# Mutating a minibinder against a Pseudomonas YceI-like protein

The target was a lipid/polyisoprenoid-binding YceI-like domain-containing protein from Pseudomonas.

Target sequence: MTPSTITSATTGTFTATIDGSDFIAARVNIDSDADDVHHFSGSMGSELPNDDFQSIYITTKKDVENGSHTYPKGIDTLVCITKKGQITDKAKISEGTCTVDFDKATQHFKMSFDVMADYPPNLRLHIEGSFDLTSS

Starting binder: DLVKFLREIRDKYVKPKYPDYSNSEKFRELRKNFGKYVKEYQKETGYDTGDWDAEELLILFIEVFLRQ

A model of the two together, with the target as the first chain:
Amino acid sequence: MTPSTITSATTGTFTATIDGSDFIAARVNIDSDADDVHHFSGSMGSELPNDDFQSIYITTKKDVENGSHTYPKGIDTLVCITKKGQITDKAKISEGTCTVDFDKATQHFKMSFDVMADYPPNLRLHIEGSFDLTSS
Amino acid sequence: DLVKFLREIRDKYVKPKYPDYSNSEKFRELRKNFGKYVKEYQKETGYDTGDWDAEELLILFIEVFLRQ
């Protein structure tokens, strides 16, 4: 077993509903080392490259203010990626709100979000959820 | 198939230059240059990535090839 070296050790929860269906991340990640941006992710499904998975990926500015925001403030981008067989699709945030509660001293990052993500050509997903993550 | 396109980018650009991309310094370099590799390979192959931009393709690349 080889630990990942591209991420900090991340613990916590990342849960949501996607058009009412449960999304409960089996794997979570925070990556902030490379730029002015926090990268948060939750993923469920297989870790194997050819298998099905679903991920929610959220970015924020590192200097985002705590409190409530309306997109495009708070969240820089949110993408929901779904791989099923040979088909890989994405839905990308177009509107919504979030509440940010980041504690840099403890590296404890909490957010709730309630957004719409566009799934071209004409579909939208309602994604509502939260993460509560700690980086070590 | 988009995952196949990314696998070819991995084999052509990423593996030769970053054979140990688990190294955090090398990963930062990869993140910085990934968009260039996508553009070069699209130009070479004519592959249509649709409405996926370079950052979204990098996210998919990480999820498929780096989180194992």
């Amino acid at each position: 077993m080889t630990p990942s070296t591209i991420t900090s050790a991340t613990t916590g929860t990342f849960t949501a509903t996607i058009d009412g269906s449960d999304f409960i991340a089996a794997r979570v990640n925070i990556d902030s080392d490379a730029d002015d941006v926090h990268h948060f992710s939750g993923s469920m499904g297989s870790e194997l490259p050819n298998d099905d998975f679903q991920s929610i990926y959220i970015t924020t500015k590192k200097d985002v203010e705590n409190g409530s925001h309306t997109y495009p403030k708070g969240i820089d981008t949110l993408v929901c990626i779904t791989k099923k067989g040979q088909i890989t699709d994405k839905a990308k945030i177009s509107e919504g709100t979030c509440t940010v509660d980041f504690d840099k001293a403890t590296q404890h990052f909490k957010m709730s979000f309630d957004v719409m993500a566009d799934y071209p050509p004409n579909l939208r997903l309602h994604i509502e959820g939260s993460f509560d993550l700690t980086s070590s | 198939d988009l995952v196949k396109f990314l696998r070819e980018i991995r084999d052509k650009y990423v593996k030769p230059k970053y054979p140990d991309y688990s190294n955090s310094e090398k990963f930062r370099e990869l993140r910085k240059n990934f968009g260039k590799y996508v553009k070069e390979y699209q130009k070479e192959t004519g592959y249509d990535t649709g409405d996926w931009d370079a950052e979204e393709l990098l996210i998919l690349f990480i999820e498929v090839f780096l989180r194992q």

All structures and binding effects described here were computed by a predictive model, not measured in a laboratory.

## 1. Ser22→Met and Arg31→Leu

Ser22→Met in a binder loop and Arg31→Leu in helix 2 were predicted to destabilize the complex. Ser22 had only grazed the target, whereas Arg31 had formed a salt bridge with target Asp31. The variant could not be placed reliably, but losing that charge pair was a plausible cause.

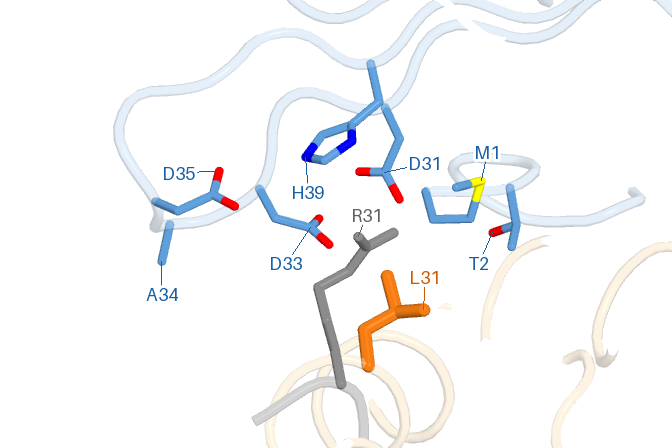
Arg31→Leu, with the old side chain gray, the new one orange, and target residues including Asp31, Asp33 and His39 blue. Here and below, any dashes link polar atoms that lie close in one sampled model; some don't hold up in repeat predictions, and the text doesn't count them.

## 2. Ser24→Lys

Ser24→Lys in helix 2 left computed binding about the same and was not kept. Serine had made no steady contact; lysine lay against target Thr7 and Asp33, forming a salt bridge with the latter. Binder Arg7 meanwhile lost its hydrogen bond to target Asn50. An added salt bridge did not guarantee a gain.

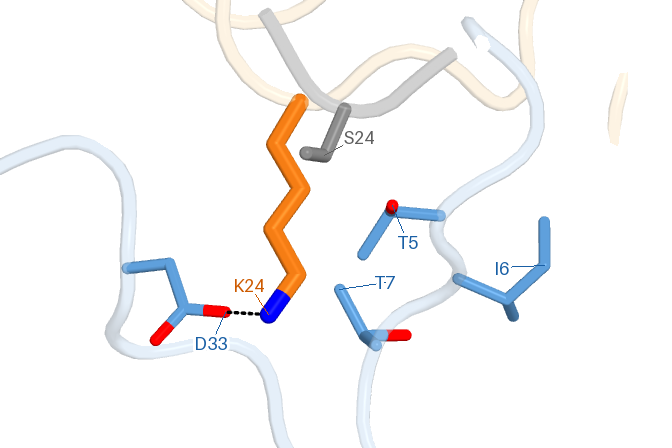
Ser24→Lys beside target Thr7 and Asp33.

## 3. Glu63→Asp and Gln68→Met

Computed binding went down with Glu63→Asp in helix 3 and Gln68→Met at the C-terminus. Glu63 had hydrogen-bonded to target Ser43 and Ser55, and Gln68 had rested on target Pro49. The shorter aspartate may have reached the serines poorly, though the variant's position was too uncertain to tell.

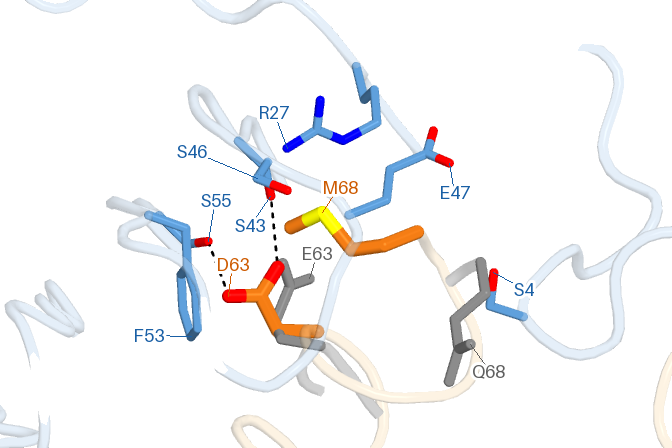
Glu63→Asp and Gln68→Met with target Ser43, Phe53 and Ser55.

## 4. Glu56→Asp and Arg67→Leu

Glu56→Asp in helix 3 and Arg67→Leu in the tail made little difference to predicted stability and were set aside. Aspartate preserved the salt bridges to target Lys90 and Lys92, and leucine touched target Asn29 as arginine had. Despite shifts elsewhere, both replacements apparently did their predecessors' jobs.

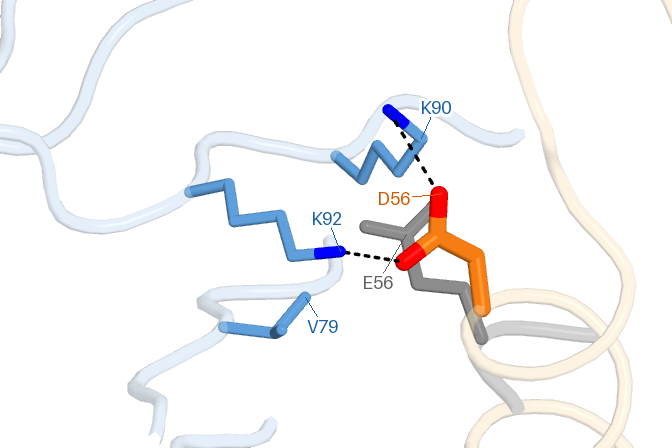
Glu56→Asp near target Val79, Lys90 and Lys92.

## 5. Ile59→Val and Leu60→Phe

The helix 3 mutations Ile59→Val and Leu60→Phe were predicted to destabilize the complex severely. Ile59 had fitted against target Tyr57 and Ile81, and Leu60 against target Phe53 and Thr88. No dependable bound structure emerged. Shrinking one side chain while enlarging its neighbor may have spoiled the fit, although both stayed hydrophobic.

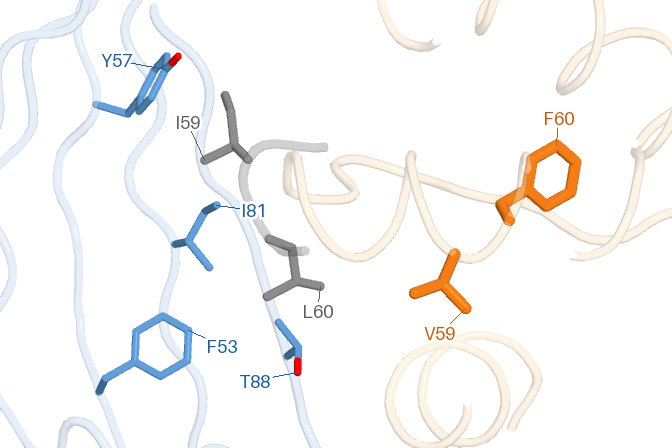
Ile59→Val and Leu60→Phe overlaid on the earlier design's pose, with target Phe53, Tyr57, Ile81 and Thr88.

## 6. Asp1→Leu and Arg31→Pro

With Asp1→Leu at the N-terminus and Arg31→Pro, computed binding fell sharply, and the binder's placement became uncertain. Asp1 had merely brushed target Gln86. Proline could not replace arginine's salt bridge to target Asp31 and, lacking a backbone NH, may also have disrupted helix 2.

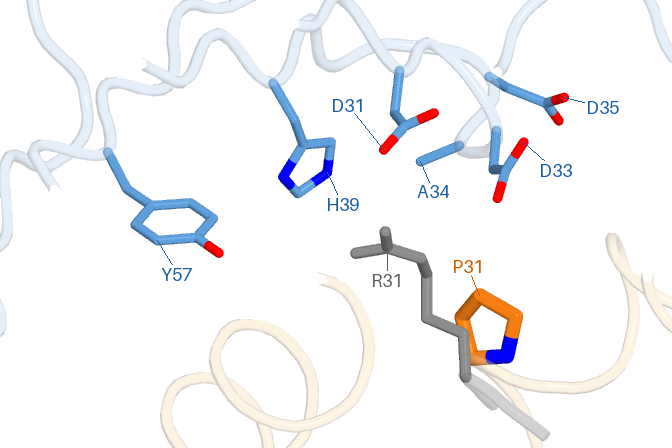
Arg31→Pro with target Asp31, His39 and Tyr57.

## 7. Arg7→Gln

Arg7→Gln in helix 1 was predicted to stabilize the complex, and this variant became the working design. Arginine's hydrogen bond to target Asn50 gave way to a faint touch, so the local contact did not explain the gain. A shift in seating may have helped: binder Asp1, Val3 and Glu63 gained contacts with target Gln86, Pro49 and Ser41, respectively, although helix 3 lost some packing.

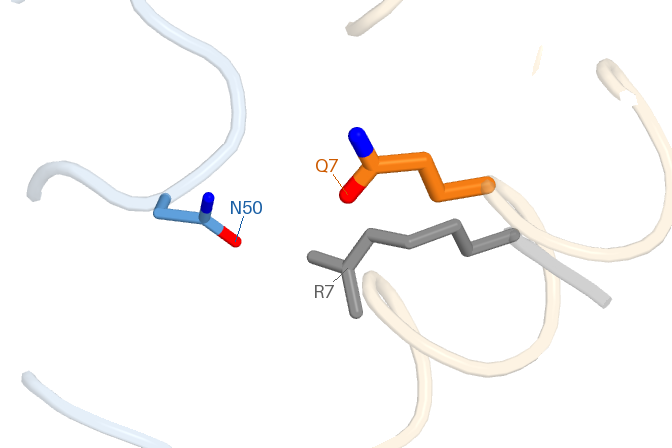
Arg7→Gln beside target Asn50.

## 8. Asp1→Asn and Glu55→Gln

Pairing Asp1→Asn with Glu55→Gln in helix 3 lowered computed binding. Position 1 loosened against target Gln86, and position 55 lost its glancing contact with target Lys92. Neutralizing these acids may have weakened attraction to the target's lysines.

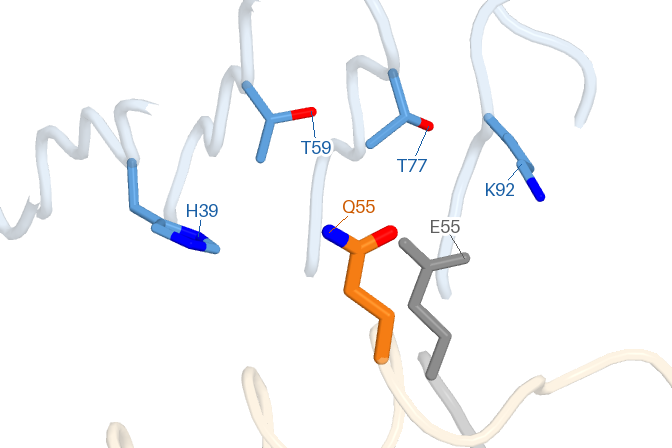
Glu55→Gln among target His39, Thr59, Thr77 and Lys92.

## 9. Trp52→Arg and Gln68→Asn

Trp52→Arg, in the loop before helix 3, and Gln68→Asn were predicted to destabilize the complex greatly, leaving no trustworthy bound arrangement. Gln68 had hardly engaged the target, but Trp52 had spanned target Ile81, Thr88, Asp89 and Lys90. Replacing its broad ring with a positive charge beside a lysine was the likelier problem.

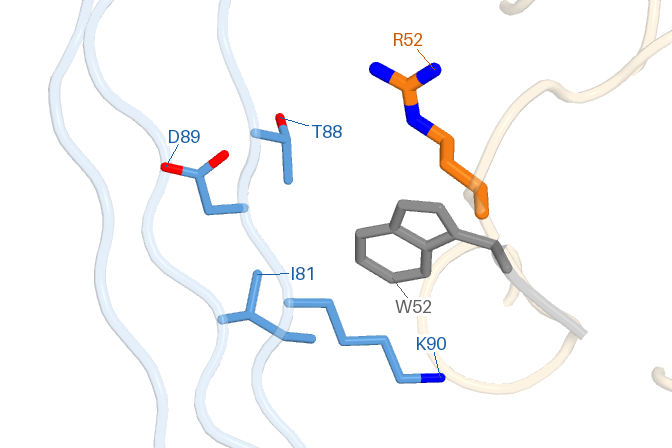
Trp52→Arg with target Ile81, Thr88, Asp89 and Lys90.

## 10. Glu56→Asp and Arg67→Gln

Glu56→Asp combined with Arg67→Gln sent computed binding down. Aspartate again held target Lys90 and Lys92, while position 67 traded marginal contacts with target Arg27 and Ser43 for one with target Glu47. These small changes did not explain the decline.

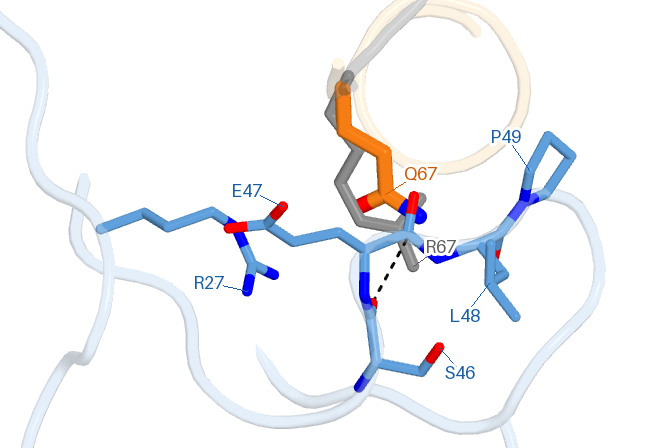
Arg67→Gln near target Arg27 and Glu47, with the old binder overlaid on the new pose.

## 11. Ser24→Lys and Glu63→Leu

Computed binding went up with Ser24→Lys and Glu63→Leu, and both joined Gln7 in the working design. Lys24 again formed a salt bridge with target Asp33. Leu63 gave up glutamate's hydrogen bonds to target Ser41 and Ser55 but stayed against target Ser55 and Tyr57, perhaps avoiding the cost of burying a charge. Lys24 alone had been neutral, which pointed to leucine, although that comparison used an earlier design.

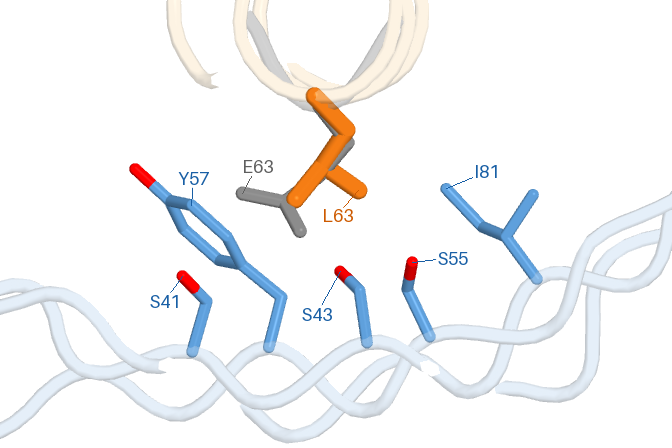
Glu63→Leu among target Ser41, Ser55 and Tyr57.

## 12. Phe27→Ser and Glu56→Lys

Phe27→Ser in helix 2 and Glu56→Lys caused a large drop in computed binding, with no well-defined complex. Serine removed a ring that had leaned on target Asp31. Lysine replaced an acid paired with target Lys90 and Lys92, probably turning attraction into repulsion, though the two effects could not be separated.

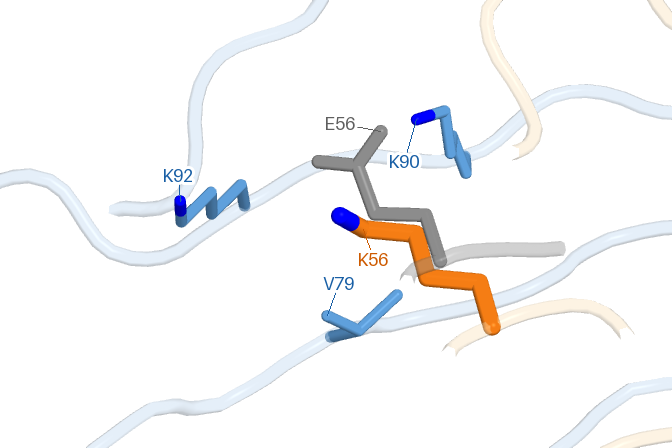
Glu56→Lys near target Val79, Lys90 and Lys92.

## 13. Lys24→His and Leu63→Lys

Together, Lys24→His and Leu63→Lys were predicted to destabilize the complex strongly. Histidine exchanged the salt bridge to target Asp33 for a hydrogen bond to target Thr7. Lys63 lost leucine's contact with target Tyr57 and brought positive charge close to target Arg27, a likely source of repulsion. A salt bridge between binder Arg67 and target Asp31 also disappeared.

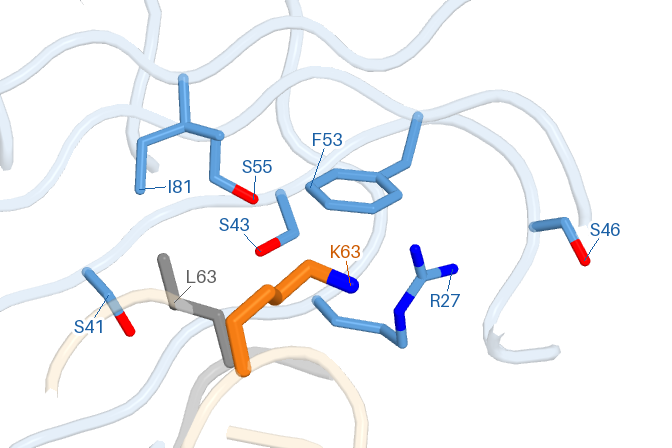
Leu63→Lys with target Arg27, Ser43, Phe53 and Ser55.

## 14. Asp51→Leu

Asp51→Leu, in the loop before helix 3, reduced computed binding. Leucine touched target Pro120 and made a backbone hydrogen bond to target Lys90, but aspartate's salt bridge to that lysine was gone. This single mutation suggested that charge was worth more here than added hydrophobic contact.

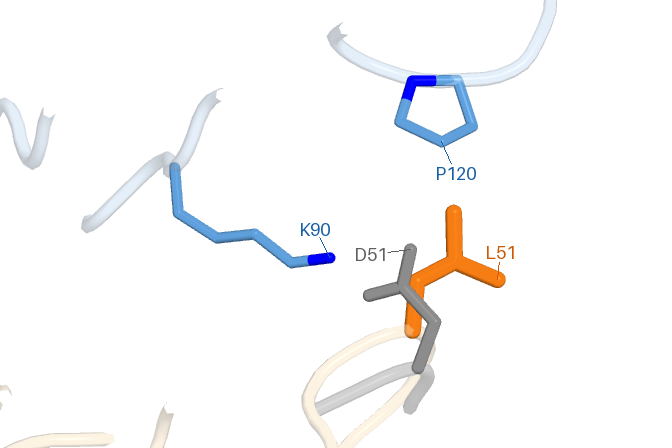
Asp51→Leu beside target Lys90 and Pro120.

## 15. Ser22→Gln

Predicted stability was essentially unchanged by Ser22→Gln, so serine stayed. Its light touch on target Ile6 vanished, as did the salt bridge from binder Arg67 to target Asp31. Neither contact appeared essential.

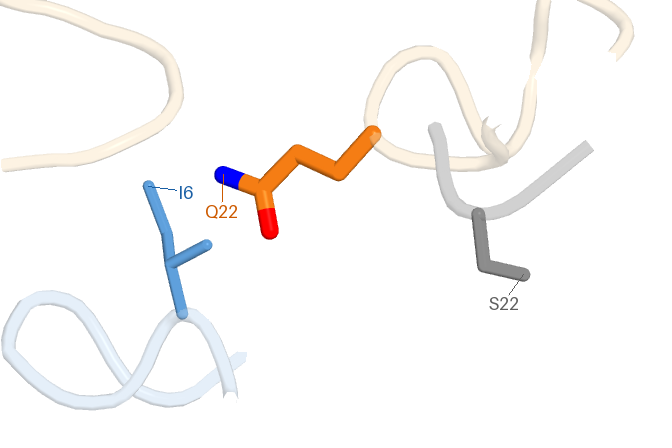
Ser22→Gln near target Ile6, with the old binder overlaid on the new pose.

## 16. Phe27→Arg and Arg67→Leu

Phe27→Arg and Arg67→Leu were predicted to stabilize the complex, and both entered the working design. Where phenylalanine had simply touched target Asp31, binder Arg27 took over the salt bridge from position 67. Leu67 retained the contact with target Asn29, and both new side chains met target Ile6.

Binder Pro19 and Tyr21 also engaged target Ser4, and binder Leu66 formed a backbone-to-backbone hydrogen bond with target Ile6, although binder Lys24 lost its salt bridge. The pair may have helped by securing the target's N-terminal segment.

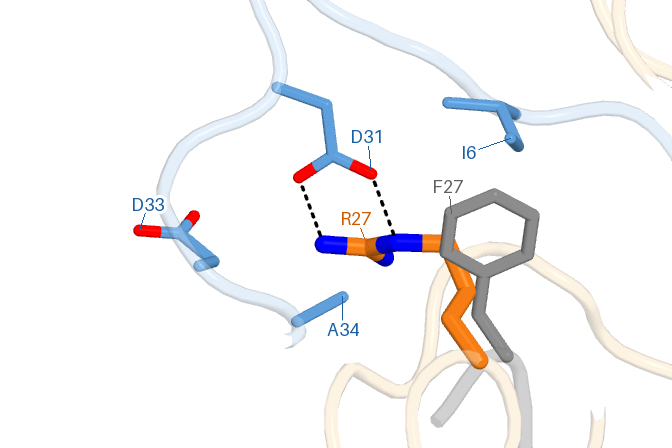
Phe27→Arg with target Ile6, Asp31 and Asp33.

## 17. Arg27→Trp and Trp52→Tyr

Computed binding dropped steeply with the binder mutations Arg27→Trp and Trp52→Tyr, and neither was kept. Trp27 offered target Asp31 a hydrogen bond in place of a salt bridge. The smaller Tyr52 still touched target Lys90 and hydrogen-bonded to the backbone of target Thr88, but lost packing against target Ile81, Thr88 and Asp89. Either loss could have contributed.

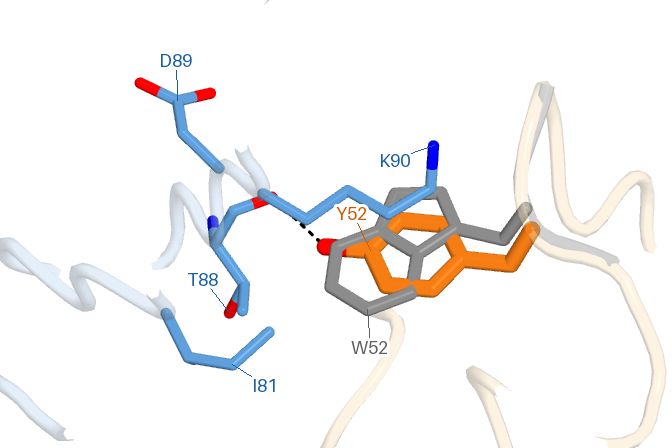
Trp52→Tyr with target Ile81, Thr88, Asp89 and Lys90.

## What the predictions favored

Variant 16 was the best overall, with computed binding far above that of the starting binder. It carried Arg7→Gln, Ser24→Lys, Phe27→Arg, Glu63→Leu and Arg67→Leu.

Final binder: DLVKFLQEIRDKYVKPKYPDYSNKEKRRELRKNFGKYVKEYQKETGYDTGDWDAEELLILFILVFLLQ

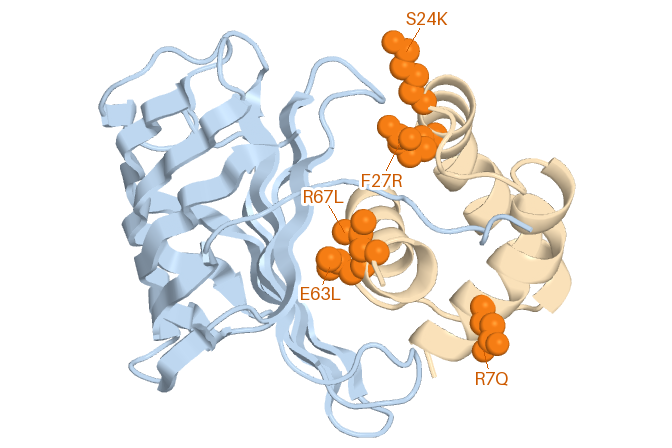
The final complex, with the target pale blue, the binder pale orange, and side chains differing from the start as orange spheres.

The predictions favored complementary charge in two regions. Binder acids at 51, 53, 55 and 56 faced target Lys90 and Lys92, while binder arginines at 27 and 31 paired with target Asp31.

They also favored well-fitted nonpolar side chains. Binder Trp52 covered target Ile81 and Thr88 through Lys90; binder Ile59, Leu60, Leu63 and Val64 lay across the target's strands; and binder Leu67 met target Ile6. Glutamine was preferred to arginine at binder position 7, while position 22 accepted serine or glutamine.

The changes to avoid, mostly inferred from paired mutations, were positive charge at binder positions 52, 56 or 63, loss of the acid at 51 or the arginines at 27 and 31, a smaller ring at 52, and resizing 59 and 60 together.